Student: What stands out in this binding site?

Tutor: A histidine partway along one of the target's helices, with leucines, asparagines and a phenylalanine spread along the same face. The target is a MerR family transcriptional regulator from Bacillota, possibly just one domain of it.

Student: Here is the target sequence: MKAEQQEGCGLKTYKIGEIAKMLGISAETIRNYEKKGLICPYKEESNYRYFDIIQINHLLNLQKYQKYGYTLHEIREIMEEDSMLEVELSLENKEQDLMNAAFHLNLKLNSIHTTINCMLQAQNAKQGCFLGQRPALYRLNYQKNHELITDEEVQKELVRWLKYADLPFMSGSAQLDTMMKLEHAFDFGFCLDQKTAEFLGIQESEIVKFYKSCPAIVFYYEATPHQDMAEVSRMLMEYAQKQKLRISGESISRVIFARWGQHMEYHISHLVWVPYEKLNT

And here is the starting design, a 64-residue minibinder: MTAEELLEAYLADRQAEAKDYAANIKDPLFSEEDKELNRRLYRRSKEFQEYLKKELEIEIARNK

A model of the two together, with the target as the first chain:
């Protein structure tokens, strides 16, 4: 027989407000637990809810499973399970999930670390072009000039890459031929560093291209809707000529900062790599 | 590629770039501003290398 009386069954009881304060949650949250079958408080004629220490301990255990990352539905299944083995198996799966999540933080740290390094290089590049190194990259274009690529294979691959949206970086590119003609055109896409891409199982294909690590001219520019890319290309060609370098491939950028300007117009800051070869003198 | 191999590759990348930054700091053709950038990049690389070494040890222990 359940005890429906305060103190009359030998256990002190508490009102929902007292329990909510103790647990640091709302009374509505506790009512939701009752609705989902996770707790069964005692009720008097007045329909006030009363909890004894046993029910409080069930609430504390419920919170522990929520901290492990279980949904309320999953917790209900655990609390209804008669088999310690089935609960153990569930916890083993959660342990694996948590280990995978912890490992994924290392990928995020690598991404943020390299982004900060690119921002520092961009600050230096405000002084003008300098020589550096482009990392090895896998690239997926999703935009050609000013139009989205609507090919189903491209869109399907984009969904796969955006599943890890914190890892790829946004990137502009311009073909060597376009740069040599001082034309205002480039493509937009995502890049992943070689090691991260290969860990994620990304492979070169007709739509995913691999770019080797290489020496590169490095420069900074901030793209706006009205910026003339021909001026940027001219600056690059003049630097290459002065340094006795031959541009040897397409430009690739890393978007390092994007913001709305003072008038709600976009500003996209790029660190740009342009591969080169030294001219024989 | 395994999780251990990825952490090894990240560490190797940071070690290789730190060597480049150190070389640039010593290069008389680099301006003092360029050298200061490379000193900052070098310090950041060394700090991240220490973090990655600890994470690699953890990952190696998990595979035993």

How do they meet?

Tutor: Every structure and outcome here is a prediction, and nothing is measured. The binder's first helix lies against target Phe103, Leu107, Lys195 and Phe199. Its second follows the target from Asn106, past that histidine, His113, to Gln127. Each step mutates the reference, the best design so far, and is compared with it.

Student: What do Arg40→Met and Leu41→Phe do in the binder's second helix?

Tutor: Predicted affinity is lower, so the starting design remains the reference. Arg40 rests against target Leu120, and Leu41 against Asn117. The variant has no reliable pose, so its contacts are unknown. Losing a charge or adding a bulky ring could each matter, and this step cannot separate them.

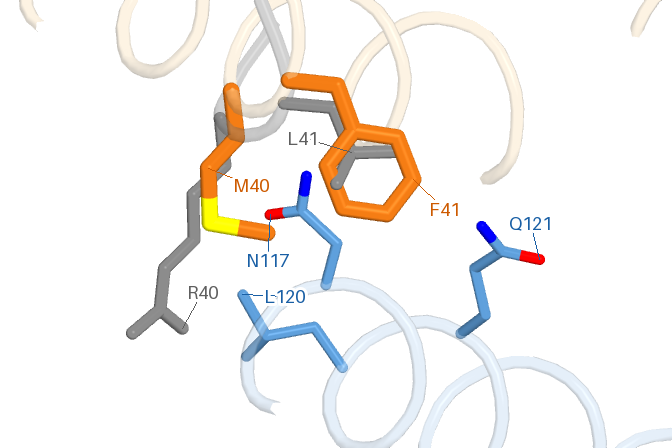
Leu41→Phe and Arg40→Met near target Asn117, Leu120 and Gln121, with old side chains gray, new ones orange and target residues blue. The close-ups each come from a single predicted structure, whose polar contacts are dashed; the discussion ignores those that don't recur across predictions.

Student: How about Met1→Ile with Arg44→Asp?

Tutor: The pair lowers predicted affinity and is dropped. Binder Met1 touches target Phe199. Arg44 hydrogen-bonds to Asn117 and to both the side chain and backbone of His113, while leaning on Ile116. A short, negative aspartate seems unlikely to replace all that, but the variant's placement is uncertain and Met1 changes too.

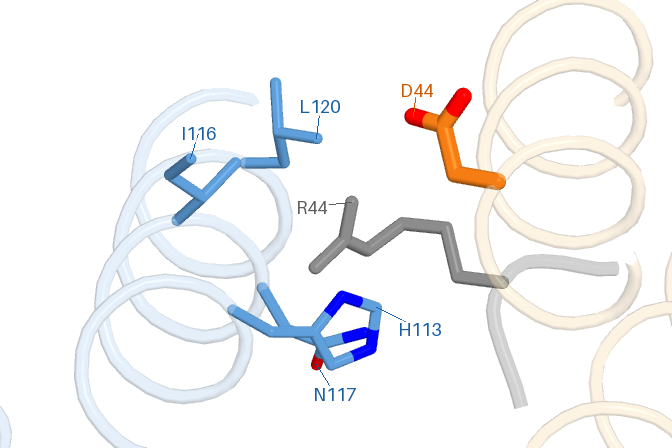
Arg44→Asp with target His113, Ile116, Asn117 and Leu120.

Student: And Leu6→Asn with Arg44→Gln?

Tutor: Again predicted affinity is lower, and the reference stands. Binder Leu6, in the first helix, nestles among target Phe103, Leu107, Lys195 and Phe199, a largely greasy setting for a polar asparagine. Glutamine can donate hydrogen bonds but lacks arginine's reach and charge. With no dependable pose, both explanations are only inferences.

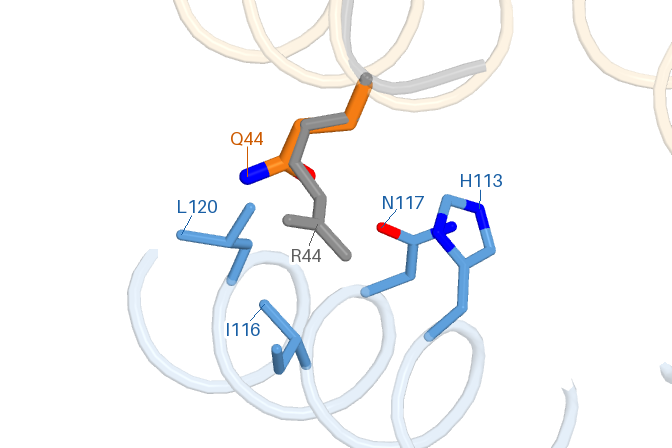
Arg44→Gln, with the variant laid onto the earlier design's pose, near target His113, Ile116, Asn117 and Leu120.

Student: What happens with Glu33→Asn, at the start of the second helix?

Tutor: Predicted affinity is much higher, and this becomes the reference. Glu33 both hydrogen-bonds to target Gln127 and lies against it; asparagine keeps just the hydrogen bond. Elsewhere, binder Leu37 gains contact with target Phe130, and binder Tyr10 with Lys195. Perhaps the shorter, neutral side chain lets the binder settle more closely.

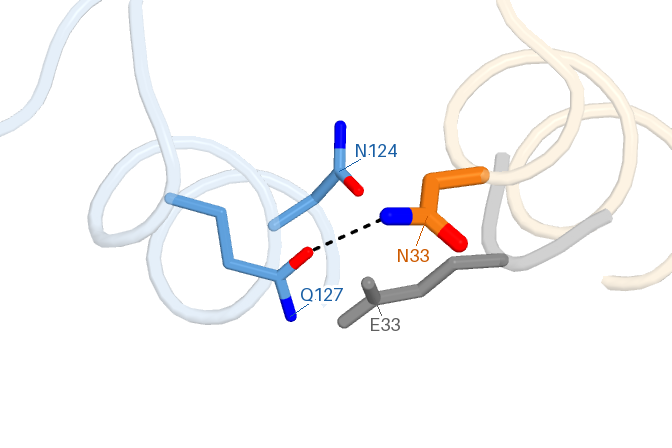
Glu33→Asn beside target Asn124 and Gln127.

Student: With Asn33 in place, what does Leu6→Thr do?

Tutor: It gives lower predicted affinity and is not kept. Threonine still touches target Phe103 and Phe199 and adds a hydrogen bond to Asn106, but loses Leu107 and Lys195. Binder Ala3 and Leu7 come off Phe103, while Ala9 and Tyr10 pick up Phe199. The helix seems to shift when a small polar residue replaces leucine, and the new contacts apparently do not compensate.

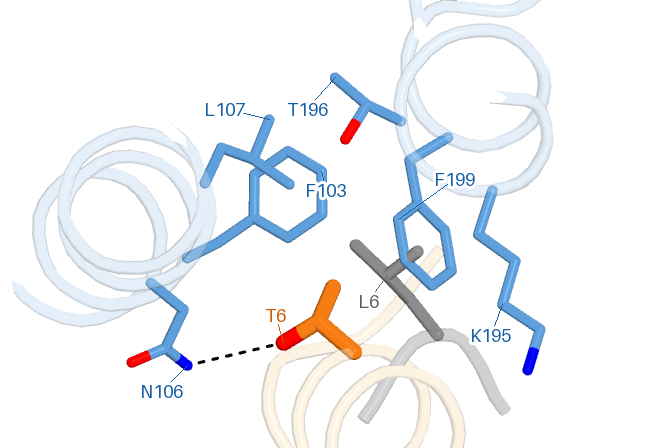
Leu6→Thr among target Phe103, Asn106, Leu107, Lys195, Thr196 and Phe199.

Student: What about Asp13→Val and Arg44→Lys?

Tutor: Predicted affinity ends up far lower, so both are discarded. Binder Asp13 forms a salt bridge with target Lys195, whereas uncharged valine merely touches Asp193. Lys44 keeps the positive charge but lies against Leu120, giving up arginine's hydrogen bonds to His113 and Asn117. Both helices lose polar anchors, and either loss could be responsible.

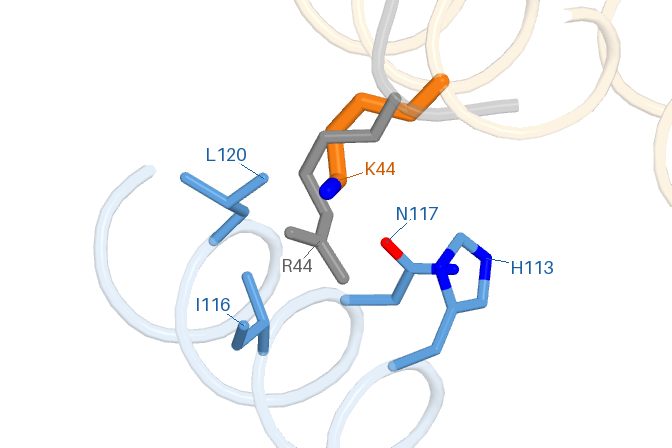
Arg44→Lys with target His113, Ile116, Asn117 and Leu120.

Student: How do Leu7→Met and Asp20→Ser fare in the first helix?

Tutor: Predicted affinity is essentially unchanged, and the reference stays. Methionine, similarly hydrophobic, meets target Phe103 and Asn106 just as leucine does. Neither residue at binder position 20 holds a lasting contact with the target. Binder Glu59 newly touches Phe103, with no evident benefit.

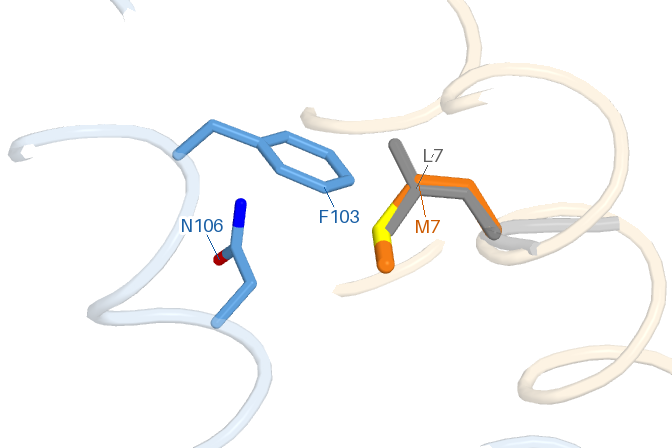
Leu7→Met next to target Phe103 and Asn106.

Student: And Tyr10→Leu together with Asp34→Gln?

Tutor: These bring much lower predicted affinity and are left behind. Binder Tyr10 lies against target Leu107, Asn110 and Lys195 and hydrogen-bonds to Thr196, which a leucine side chain cannot do. Asp34, on the second helix, hydrogen-bonds to Asn124 and touches Phe130; glutamine is longer and neutral. The variant cannot be placed with confidence, so which contacts survive is unclear.

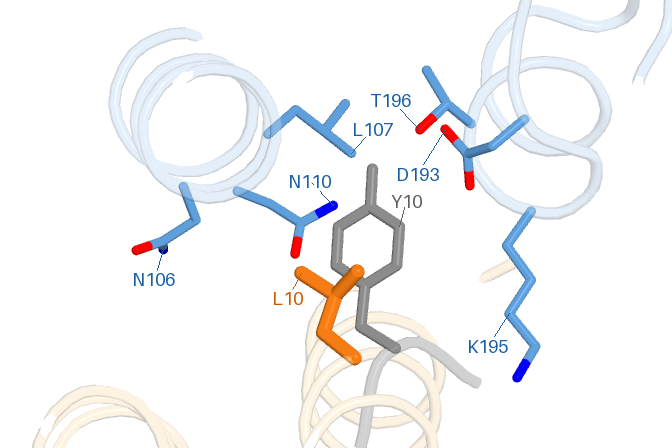
Tyr10→Leu amid target Asn106, Leu107, Asn110, Asp193, Lys195 and Thr196.

Student: What does Ala9→His do by itself?

Tutor: Predicted affinity is far lower, so alanine stays. Both residues touch target Lys195, but with histidine, binder Tyr10 loses its contact with that lysine and Asp13 loses its salt bridge. The larger side chain may crowd Lys195 away from those partners.

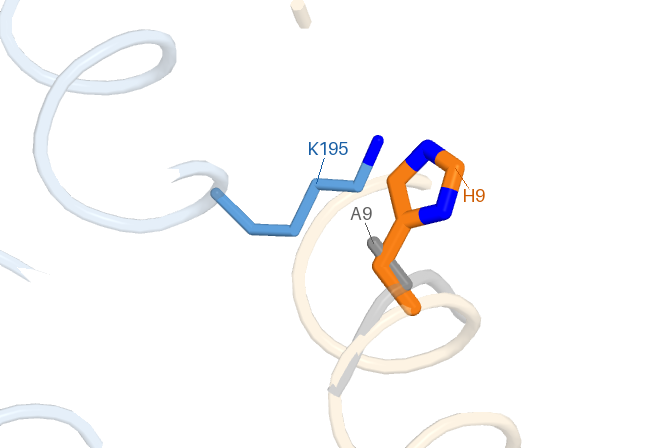
Ala9→His against target Lys195.

Student: What about Ala9→Gln, paired with Arg40→Ile?

Tutor: This also makes predicted affinity much lower, and neither is adopted. Gln9 still touches target Lys195, while Ile40 only grazes Leu120, where arginine rests steadily. A preference for a small residue at position 9 would fit both replacements, but the contacts explain little here, and the mutations are not separated.

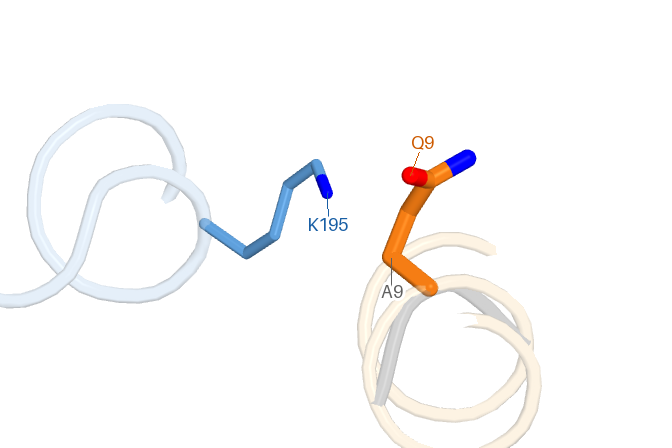
Ala9→Gln against target Lys195.

Student: How does Phe48→His turn out, in the second helix?

Tutor: The prediction is for far lower affinity, so phenylalanine remains. Its ring spans target Leu109, Asn110 and His113. Histidine touches and hydrogen-bonds to His113 but loses the other residues, and binder Arg14 also comes against His113. Broad hydrophobic coverage appears to be worth more here than an added hydrogen bond.

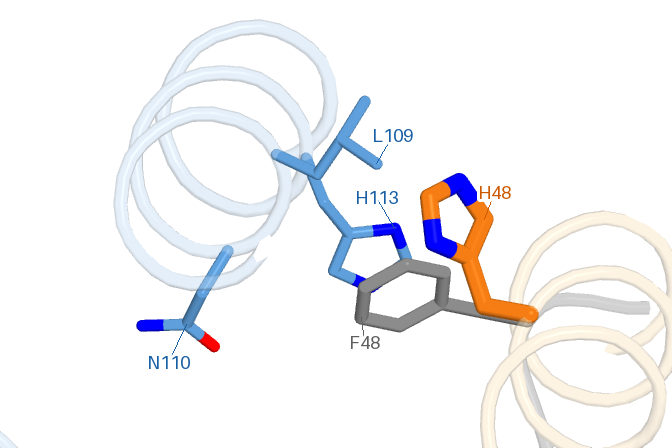
Phe48→His by target Leu109, Asn110 and His113.

Student: And Arg44→His with Tyr51→Phe?

Tutor: Predicted affinity is much lower, leaving the reference as it is. His44 keeps hydrogen bonds to target His113 and Asn117 and the contact with Ile116, but not the bond to the His113 backbone. Phe51 still meets Leu109 but, lacking a hydroxyl, cannot bond to Asn106. Target Leu120 also trades binder Arg40 for Leu41. The lost hydrogen bonds are plausible causes, though neither is isolated.

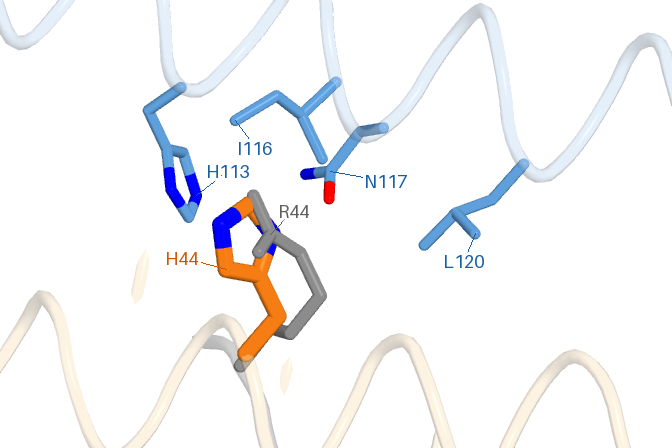
Arg44→His with target His113, Ile116, Asn117 and Leu120.

Student: What comes of Leu37→Ile, in the same helix?

Tutor: Far lower predicted affinity, and it is set aside. Leucine reaches target Leu120, Gln121, Asn124 and Phe130; isoleucine retains only Leu120 and Asn124. Binder Arg40 also slips off Leu120. The two isomers are equally large, so shape is the likely issue: isoleucine branches nearer the backbone and may not extend in the same way.

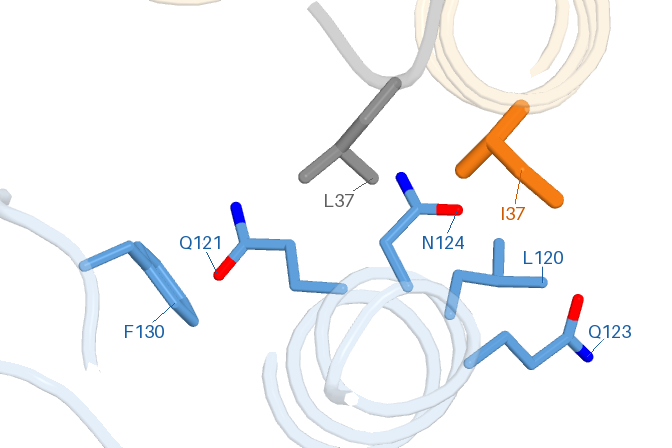
Leu37→Ile among target Leu120, Gln121, Gln123, Asn124 and Phe130.

Student: What about Glu55→Asn, farther along?

Tutor: Predicted affinity comes out much lower, so glutamate is retained. Binder Glu55 lies against target Asn106 and hydrogen-bonds to it, while asparagine makes no stable contact, probably because it falls short. The same substitution preserves the hydrogen bond at position 33, so its effect seems to depend on the distance to be bridged.

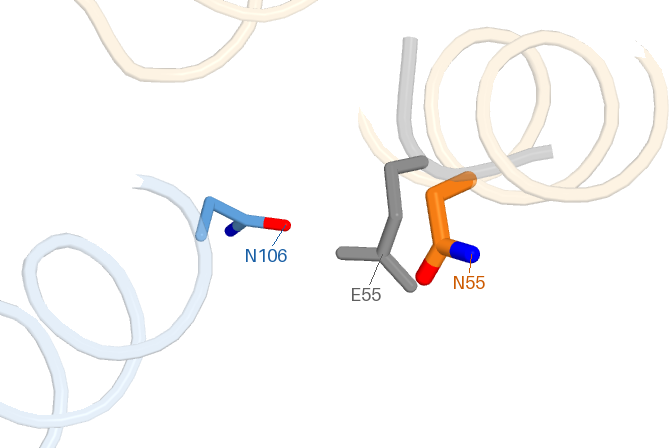
Glu55→Asn near target Asn106.

Student: And Ala3→Pro with Arg40→Lys?

Tutor: Predicted affinity is higher, and this variant becomes the reference. Binder Ala3 touches target Phe103; proline keeps that contact and adds Phe199. Proline is often tolerated in a helix's first turn, and its ring sits well against aromatic side chains. Lys40 has no steady partner, so arginine's contact with Leu120 appears dispensable here. Neither mutation can be credited alone.

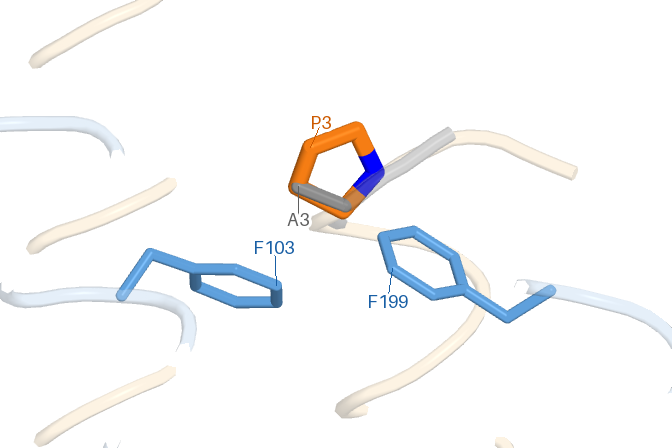
Ala3→Pro beside target Phe103 and Phe199.

Student: Which design is best overall?

Tutor: That one, carrying Ala3→Pro, Glu33→Asn and Arg40→Lys. Its predicted affinity is much higher than the starting design's, and its interface is modelled confidently, including a hydrogen bond from binder Arg62 to the backbone of target Met99. Its sequence is: MTPEELLEAYLADRQAEAKDYAANIKDPLFSENDKELNRKLYRRSKEFQEYLKKELEIEIARNK

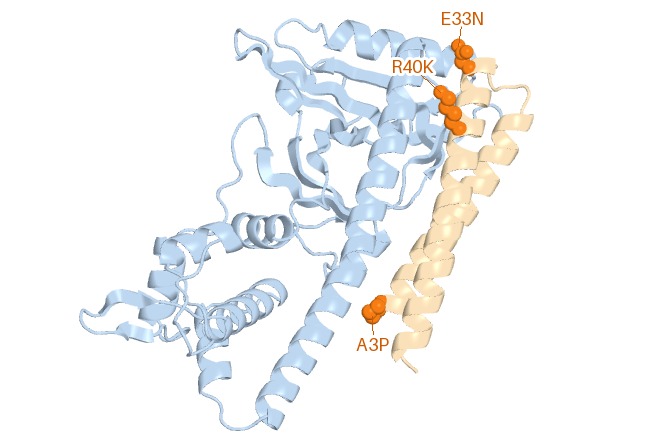
The whole final complex, with the target pale blue, the binder pale orange and the side chains that differ from the start as orange spheres.

Student: So what does this target want from a binder?

Tutor: On the binder's first helix, the predictions favor hydrophobic side chains against target Phe103 and Phe199: leucine at 6, leucine or methionine at 7, and possibly proline at 3. Around target Lys195 they favor a small Ala9, apparently leaving room for Tyr10 and the Asp13 salt bridge.

On the second helix, they favor a short, neutral Asn33 facing target Gln127, Leu37 reaching Phe130, Phe48 covering Leu109 through His113, and a long Glu55 bonding to Asn106. Arg44 at target His113 and Asn117 also looks worth keeping, as do Asp34 and Tyr51, though these only ever change alongside another residue.

They disfavor bulk at position 9, early branching at 37, a shorter side chain at 55, and trading hydrophobic contact at 6 or 48 for a new hydrogen bond.